Nanobody side chains at a largely nonpolar site on PhoP

The chemical problem at this site was how to cover a patch of aromatic and aliphatic side chains, bordered by charged ones, with residues of suitable shape. Burying such a surface releases ordered water, but the gain is easily lost to crowding or to stranded polar groups. The target was the alkaline phosphatase synthesis transcriptional regulatory protein PhoP of Lacticaseibacillus paracasei subsp. paracasei Lpp123, possibly represented by a single domain, and the binder was a nanobody.

Target sequence: MTPKEFELLLYMAKRANRILSREQLLNAIWNFDYAGETRIVDVHISHLREKIEQDTKNPQYIRTVRGFGYKFEVAKT

Starting nanobody: QVQLQESGGGLVQAGGSLRLSCAASGSIDSDTTMGWYRQAPGKQREFVAISVDEILVVAGSVKGRFTISRDNAKNTVYLQMNSLEPEDTAVYYCNVYEDDIRYWGQGTQVTVSA

In silico complex, binder last:
């Protein structure tokens, strides 16, 4: 797991069950270093899924919310 | 500032169980991120499990076999490893993330024999 993948996991898990836009994730993890290029978010989400999801085609933690962004989903306490 | 002490590793037969412990000392609070990573010979260090606040995440490759838990009163994180396989053989590292600094333990060897 790269440092950026770890930072992404940490940020999303701390905001579990919230919808996080690609722009929000880009700003939080990469600040403005990649302003306007949200594809880096999608690549890192894909890499993170490969490491934490049992089946990346049926993700249980990192859900895509089509048209809005991503959500880190966990079982309720 | 943060010191980590891993314990619980050792040699176990396939199908067996081990419980790893990692006690943290220093300035640690209940929202400190703690976790487990492992490195097998000739491979990259890989994620095993993490505790982020009250959120527990386990790598997909060990889901259903490994469980992470935390005792905040003792600043200790645990990794319960069940149904061990030879592929689980590695040095297991405790990791703490506090104030933008990642602290690593010395590692504990887990060896699973056929």
């Amino acid at each position: 797991m790269t440092p950026k993948e770890f930072e992404l996991l940490l940020y999303m898990a701390k905001r579990a069950n919230r919808i996080l836009s690609r722009e929000q994730l880009l700003n939080a993890i990469w600040n403005f270093d990649y302003a306007g290029e949200t594809r880096i978010v999608d690549v890192h989400i894909s890499h993170l899924r490969e490491k934490i999801e049992q089946d990346t085609k049926n993700p249980q933690y990192i859900r895509t919310v089509r048209g809005f962004g991503y959500k880190f989903e966990v079982a309720k306490t | 500032q943060v010191q980590l002490q891993e314990s619980g590793g050792g040699l176990v037969q396939a199908g067996g169980s081990l419980r790893l412990s990692c006690a943290a000392s220093g300035s640690i609070d209940s929202d400190t991120t703690m976790g487990w990573y492992r490195q097998a010979p000739g491979k990259q260090r890989e994620f095993v499990a993490i505790s982020v606040d009250e959120i527990l995440v386990v790598a997909g490759s060990v889901k259903g076999r490994f469980t992470i838990s935390r005792d905040n009163a003792k600043n200790t994180v645990y990794l319960q490893m069940n149904s061990l396989e030879p592929e689980d053989t590695a040095v297991y590292y405790c990791n703490v993330y506090e104030d933008d600094i990642r602290y690593w333990g010395q590692g504990t060897q887990v060896t699973v024999s056929a």

Nothing was measured: every structure was computed, and every outcome is a prediction. Residues were numbered sequentially along each chain, without an antibody numbering scheme. Each variant was made from and compared with the parent sequence, the best design up to that point, and every edit was to the nanobody.

The first variant combined p.Thr33Trp in CDR1, p.Val57Ile in CDR2 and p.Arg102Val in CDR3. Thr33 had rested on target Leu10, Val57 on target Tyr61 and Phe72, and Arg102 on target Phe6. It was inferior by the score and could not be placed reliably on the target. The bulk of tryptophan may have been hard to accommodate, although any of the edits could have contributed.

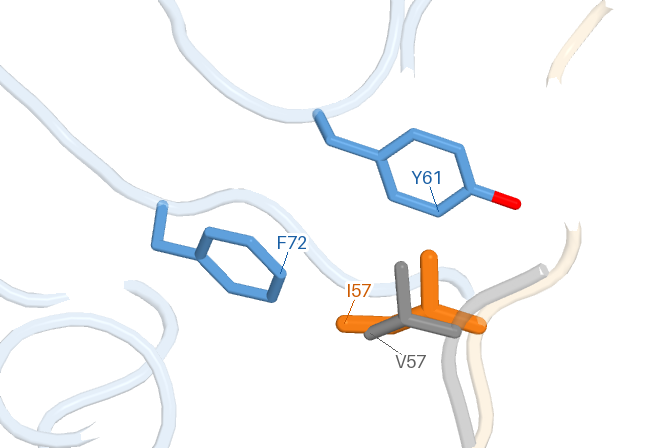
The p.Val57Ile edit beside target Tyr61 and Phe72, with the old side chain gray, the new one orange and target residues blue. Dashes in these pictures mark polar contacts in a single prediction; a bond that most other predictions lack is treated as absent in the text.

The next carried p.Val58Tyr, p.Tyr97Val and p.Arg102Ile. Val58, in CDR2, had only grazed target Ile52 and Tyr61, whereas Tyr97, in CDR3, had covered target Phe6 and Leu10, with Arg102 also against Phe6. This too scored as inferior, and its binding mode was uncertain. Short, branched residues in CDR3 may have covered that helical face less well than a ring and a long chain.

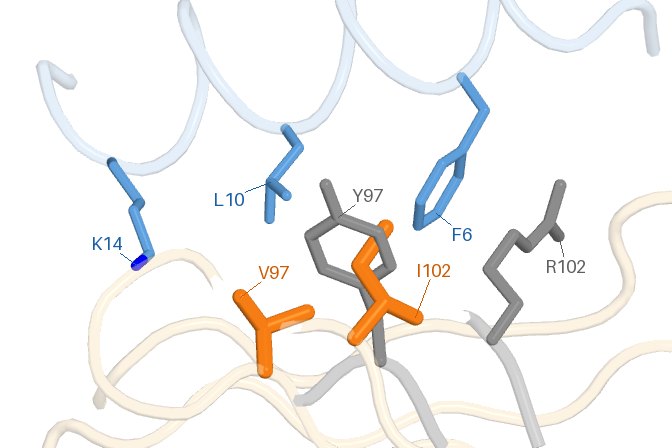
The p.Tyr97Val and p.Arg102Ile edits with target Phe6, Leu10 and Lys14.

The same CDR3 contacts were altered by p.Tyr97Asn and p.Arg102Ile, together with p.Glu54Gly at a CDR2 position lacking a steady partner. The score judged the variant inferior, and no dependable pose emerged. A small polar amide was plausibly a poor substitute for a ring on a nonpolar surface.

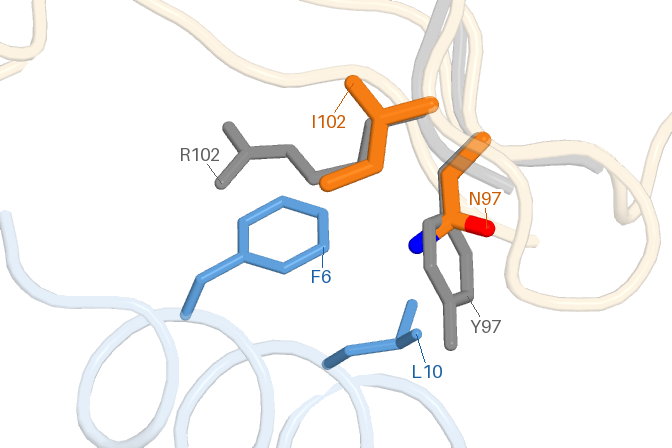
The p.Tyr97Asn and p.Arg102Ile edits, superimposed on the parent pose, with target Phe6 and Leu10.

With p.Tyr97Phe and p.Arg102His, both residues lying against target Phe6 changed again, the former also having touched target Leu10. The pair was superior by the score and became the parent sequence. Both new rings kept those partners, and framework Gly60, already hydrogen-bonded to the backbone of target Ile52, gained a backbone bond with target Lys51. Shedding a hydroxyl and a full charge may have made the patch easier to bury, though the two effects were not separated.

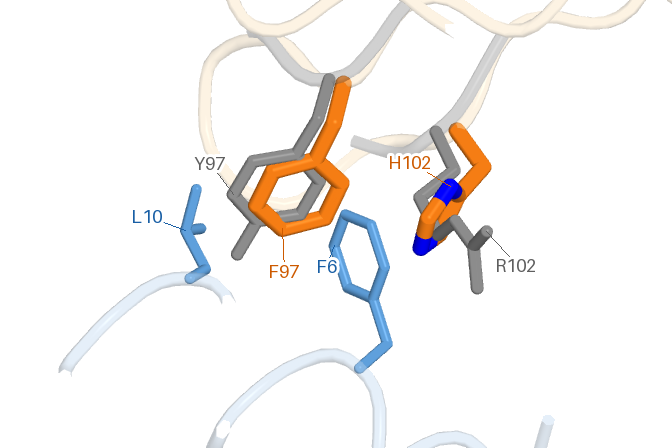
The p.Tyr97Phe and p.Arg102His edits beside target Phe6 and Leu10.

The single edit p.Val57Phe replaced a valine that now touched target Ile52, Tyr61 and Phe72. It proved superior and was carried forward. Phe57 kept both aromatic partners and reached target Leu9 instead of Ile52, while binder Val58 gained a backbone hydrogen bond to target Tyr61. Binder Asp53 exchanged its salt bridge with target Lys14 for simple packing, and the bond from Gly60 to target Lys51 disappeared. Fuller occupation of a hydrophobic hollow apparently outweighed these polar losses.

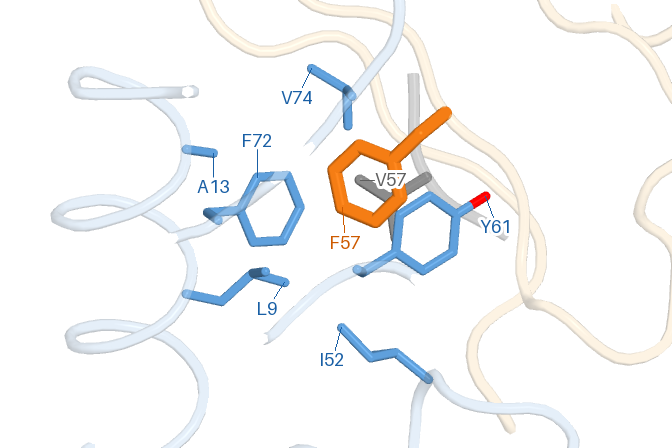
The p.Val57Phe edit among target Leu9, Ala13, Ile52, Tyr61, Phe72 and Val74.

Tyrosines were then introduced by p.Ile50Tyr in CDR2 and p.His102Tyr, each replacing a neighbour of target Phe6. By the score the result was far inferior, with no trustworthy placement. Two larger side chains converging on one target ring may have overcrowded it.

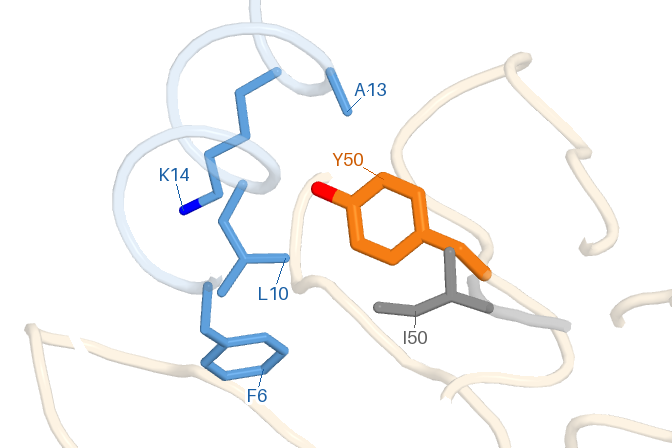
The p.Ile50Tyr edit with target Phe6, Leu10, Ala13 and Lys14.

Another variant paired p.Phe57Trp with p.Phe97Leu, changing the ring on target Leu9, Tyr61 and Phe72 and the ring on target Phe6 and Leu10. It was also far inferior, and its pose was unresolved. Tryptophan may have overfilled the hollow, leucine may have offered too little flat surface, or both.

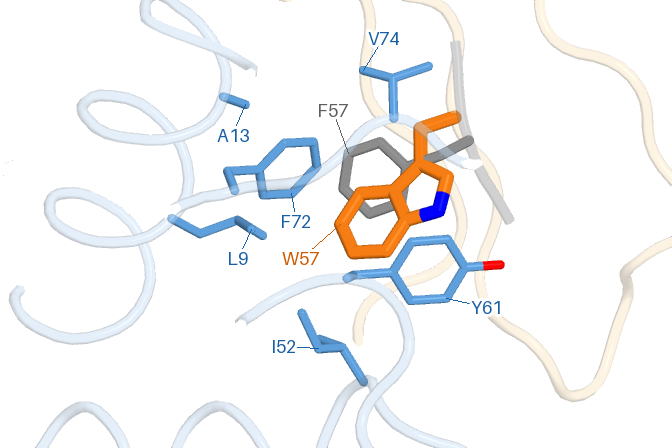
The p.Phe57Trp edit among target Leu9, Ala13, Ile52, Tyr61, Phe72 and Val74.

The edits p.Thr32Met, p.Ile50Leu and p.Ile55Val followed. Thr32, in CDR1, had no regular contact, Ile50 touched target Phe6, and Ile55, in CDR2, touched target Ala16 and Val74. Superior by the score, this variant became the parent sequence. Leu50 met both target Phe6 and Leu9, Val55 kept only target Val74, and Met32 found no lasting partner. Leucine's different branching possibly fitted the helix better, but its contribution was not isolated.

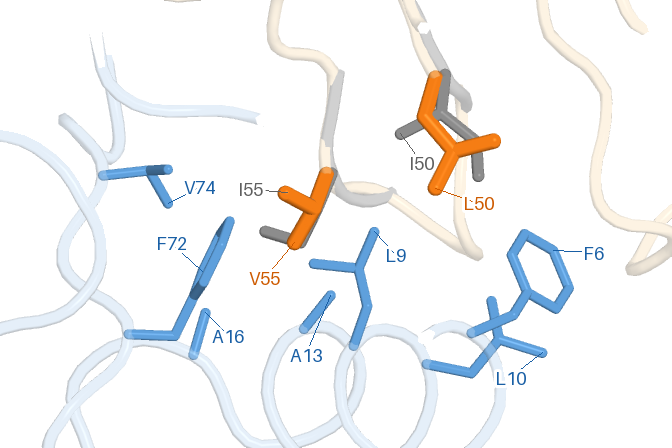
The p.Ile55Val and p.Ile50Leu edits with target Phe6, Leu9, Leu10, Ala16 and Val74.

Next, p.Asp53Glu, p.Val58Phe and p.Phe97Met changed, respectively, the CDR2 residue against target Lys14, the one whose backbone bonded to target Tyr61, and the ring over target Phe6 and Leu10. The score placed this variant far below the parent sequence, and the model did not settle on a binding mode. Flexible methionine may have replaced the ring poorly, or added bulk at position 58 may have disturbed the backbone.

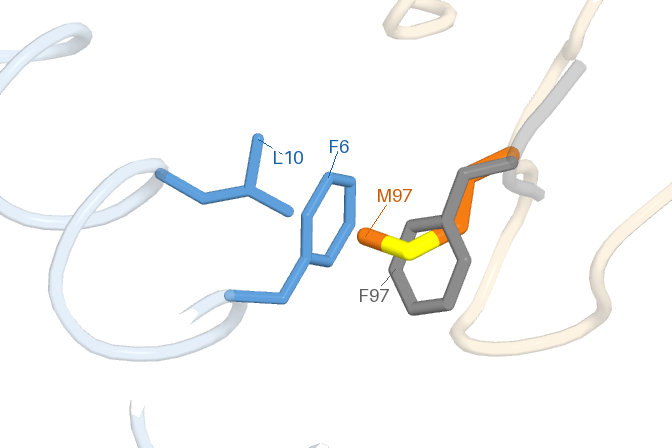
The p.Phe97Met edit, superimposed on the parent pose, with target Phe6 and Leu10.

In the variant bearing p.Asp53Ala, p.Phe57Leu and p.Phe97Pro, the neighbour of target Lys14 was shortened and both phenylalanines were removed from their hydrophobic patches. The outcome was far inferior. Ala53 had no steady contact, Leu57 touched target Ile52 rather than Leu9, and Pro97 retained only target Phe6. Binder Thr33 also left target Leu10, framework Phe47 left target Ile52, and Val58 lost its hydrogen bond. New contacts, from binder Val55, Gly60 and Lys63 to target Phe72, Lys51 and Gln54 respectively, seemingly could not compensate for uncovering the target leucines.

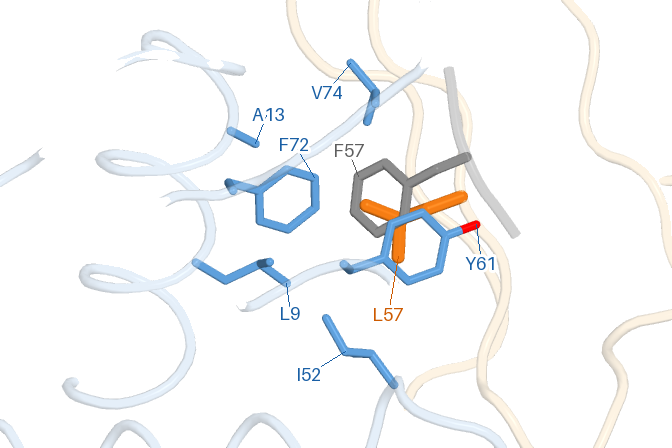
The p.Phe57Leu edit among target Leu9, Ala13, Ile52, Tyr61, Phe72 and Val74.

CDR1 then received p.Ile28Val, p.Asp29Ser and p.Thr33Val, where only Thr33 had a steady partner, target Leu10. The score rated the combination superior, and it became the parent sequence. Val33 stayed on that leucine, and the other two residues still made no regular contact, so the contacts alone did not explain the gain. Exchanging threonine's hydroxyl for a methyl could have suited the nonpolar neighbour.

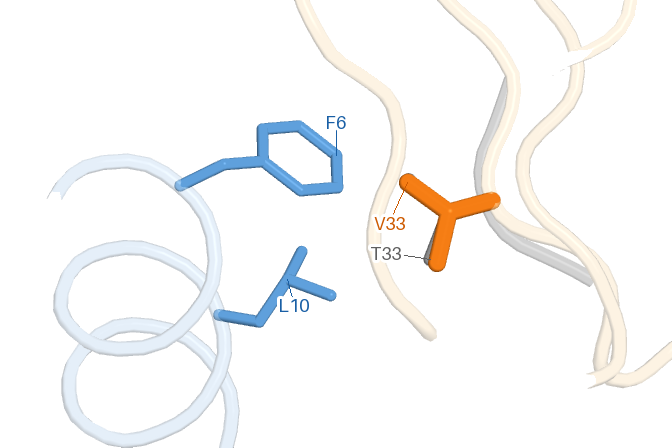
The p.Thr33Val edit beside target Phe6 and Leu10.

A further variant contained p.Leu50Phe, p.Asp53Gly and p.Phe97Tyr. Leu50 had lain on target Phe6 and Leu9, Asp53 had by now only brushed target Lys14, and Phe97 had covered target Phe6 and Leu10. It was far inferior by the score. Tyr97 kept its partners and Gly53 had none, but Phe50 traded target Phe6 for Ala13. Binder Val52 lost target Ala13, and the contact with target Ile52 passed from Phe47 to Phe57. These shifts suggested that a ring at position 50 displaced neighbouring packing.

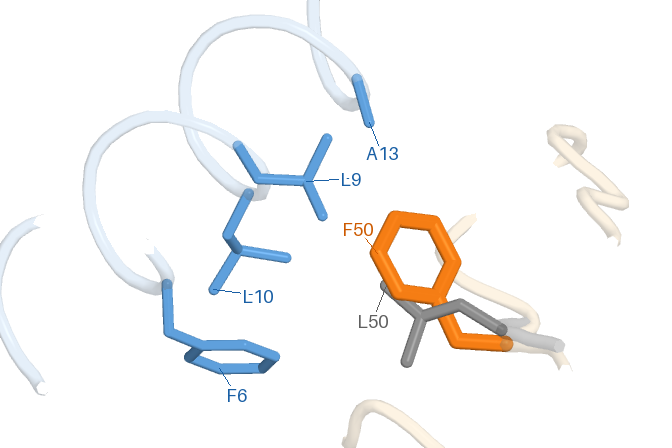
The p.Leu50Phe edit with target Phe6, Leu9, Leu10 and Ala13.

The edits p.Val55Phe and p.Phe57Asp altered the residue on target Val74 and the ring against target Leu9, Tyr61 and Phe72. This variant scored as far inferior and lacked a credible pose. Burying a carboxylate in a nonpolar hollow would be costly, and the larger residue at position 55 may have added strain.

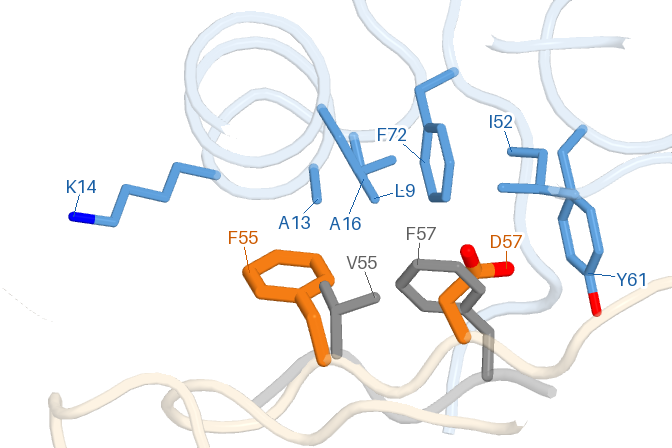
The p.Phe57Asp and p.Val55Phe edits, superimposed on the parent pose, with target Leu9, Ala13, Ala16, Tyr61 and Phe72.

Starting residues were restored by p.Leu50Ile, p.Phe57Val and p.Phe97Tyr, at positions that together had covered target Phe6, Leu9, Leu10, Tyr61 and Phe72. The reversion was inferior by the score. Ile50 and Tyr97 kept the same partners, and binder Val55 gained target Ala13, but Val57 touched target Ile52 instead of Leu9. An underfilled hollow was a likely cause.

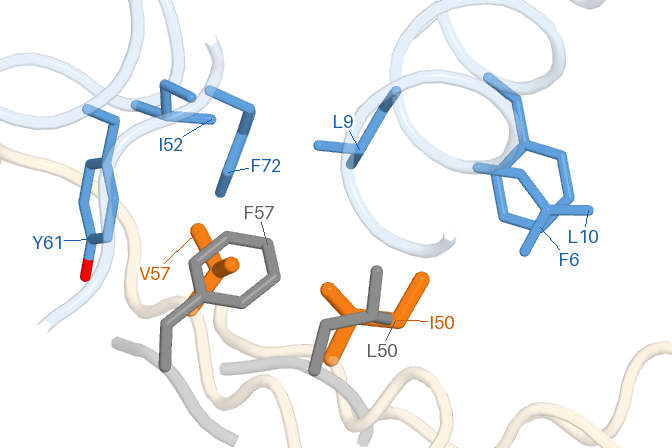
The p.Phe57Val and p.Leu50Ile edits with target Phe6, Leu9, Leu10, Ile52, Tyr61 and Phe72.

The edits p.Phe57Val and p.Phe97Tyr were also made without changing Leu50, replacing the same two rings. The score again marked the variant inferior. Tyr97 held its contacts and Val57 once more exchanged target Leu9 for Ile52, while binder Val55 reached target Ala13 and Gly60 regained its bond with target Lys51. Neither that bond nor Leu50 was enough to offset the reversions, consistent with the earlier benefit of Phe57 alone.

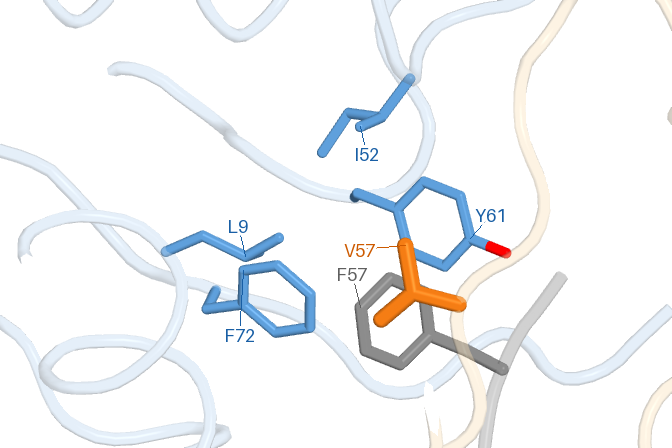
The p.Phe57Val edit with target Leu9, Ile52, Tyr61 and Phe72.

The combination p.Glu54Thr, p.Val58Leu and p.His102Ala changed a residue skimming target Thr77, the residue bonded to target Tyr61, and the ring against target Phe6. It was far inferior by the score, with no well-supported pose. Alanine probably left target Phe6 less covered, although the CDR2 edits could also have been responsible.

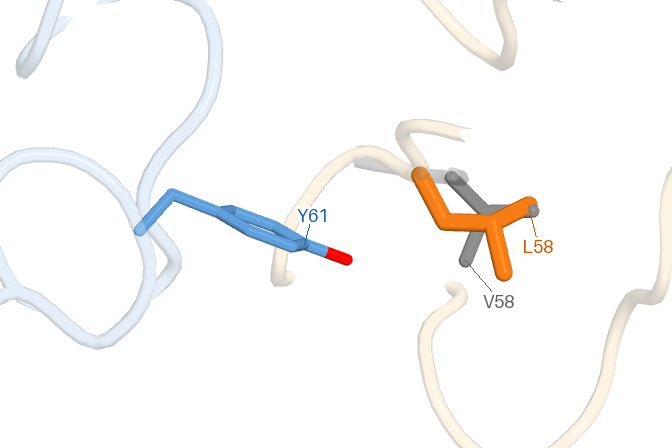
The p.Val58Leu edit, superimposed on the parent pose, beside target Tyr61.

The best design overall was therefore the variant that introduced Val28, Ser29 and Val33, having inherited Met32, Leu50, Val55, Phe57, Phe97 and His102. It was far superior to the starting nanobody by the score, and its interface was predicted with moderate confidence.

Final nanobody: QVQLQESGGGLVQAGGSLRLSCAASGSVSSDMVMGWYRQAPGKQREFVALSVDEVLFVAGSVKGRFTISRDNAKNTVYLQMNSLEPEDTAVYYCNVFEDDIHYWGQGTQVTVSA

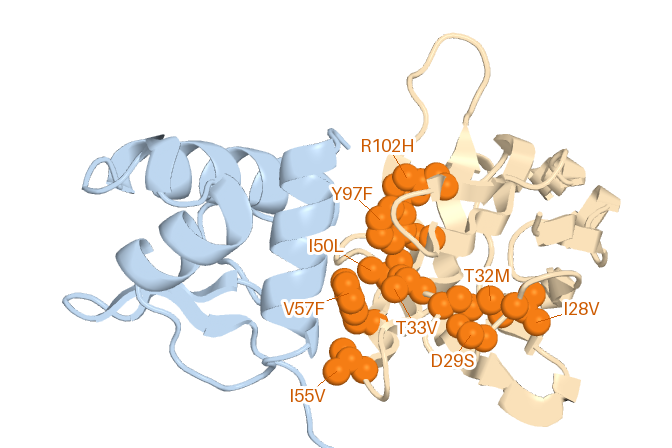
The final complex, with the target pale blue, the binder pale orange and side chains differing from the start as orange spheres.

The predictions favored close nonpolar coverage of this target. The clearest preference, shown by a single edit, was for phenylalanine at binder position 57, against target Leu9, Tyr61 and Phe72. Target Phe6 and Leu10 were best covered by phenylalanine at 97, supported by histidine at 102 and valine at 33, with leucine at 50 spanning target Phe6 and Leu9. Binder Val52 lay on target Leu10, Ala13 and Lys14, Val55 on target Val74, and Phe47 on target Met1 and Ile52, while the backbones of Val58 and Gly60 bonded to target Tyr61 and Ile52. The salt bridge to target Lys14 appeared dispensable. On the less certain evidence of combined edits, the predictions argued against rings at 50 or 55, larger residues at 58, tryptophan at 33 or 57, a charge at 57, and nonaromatic residues at 97.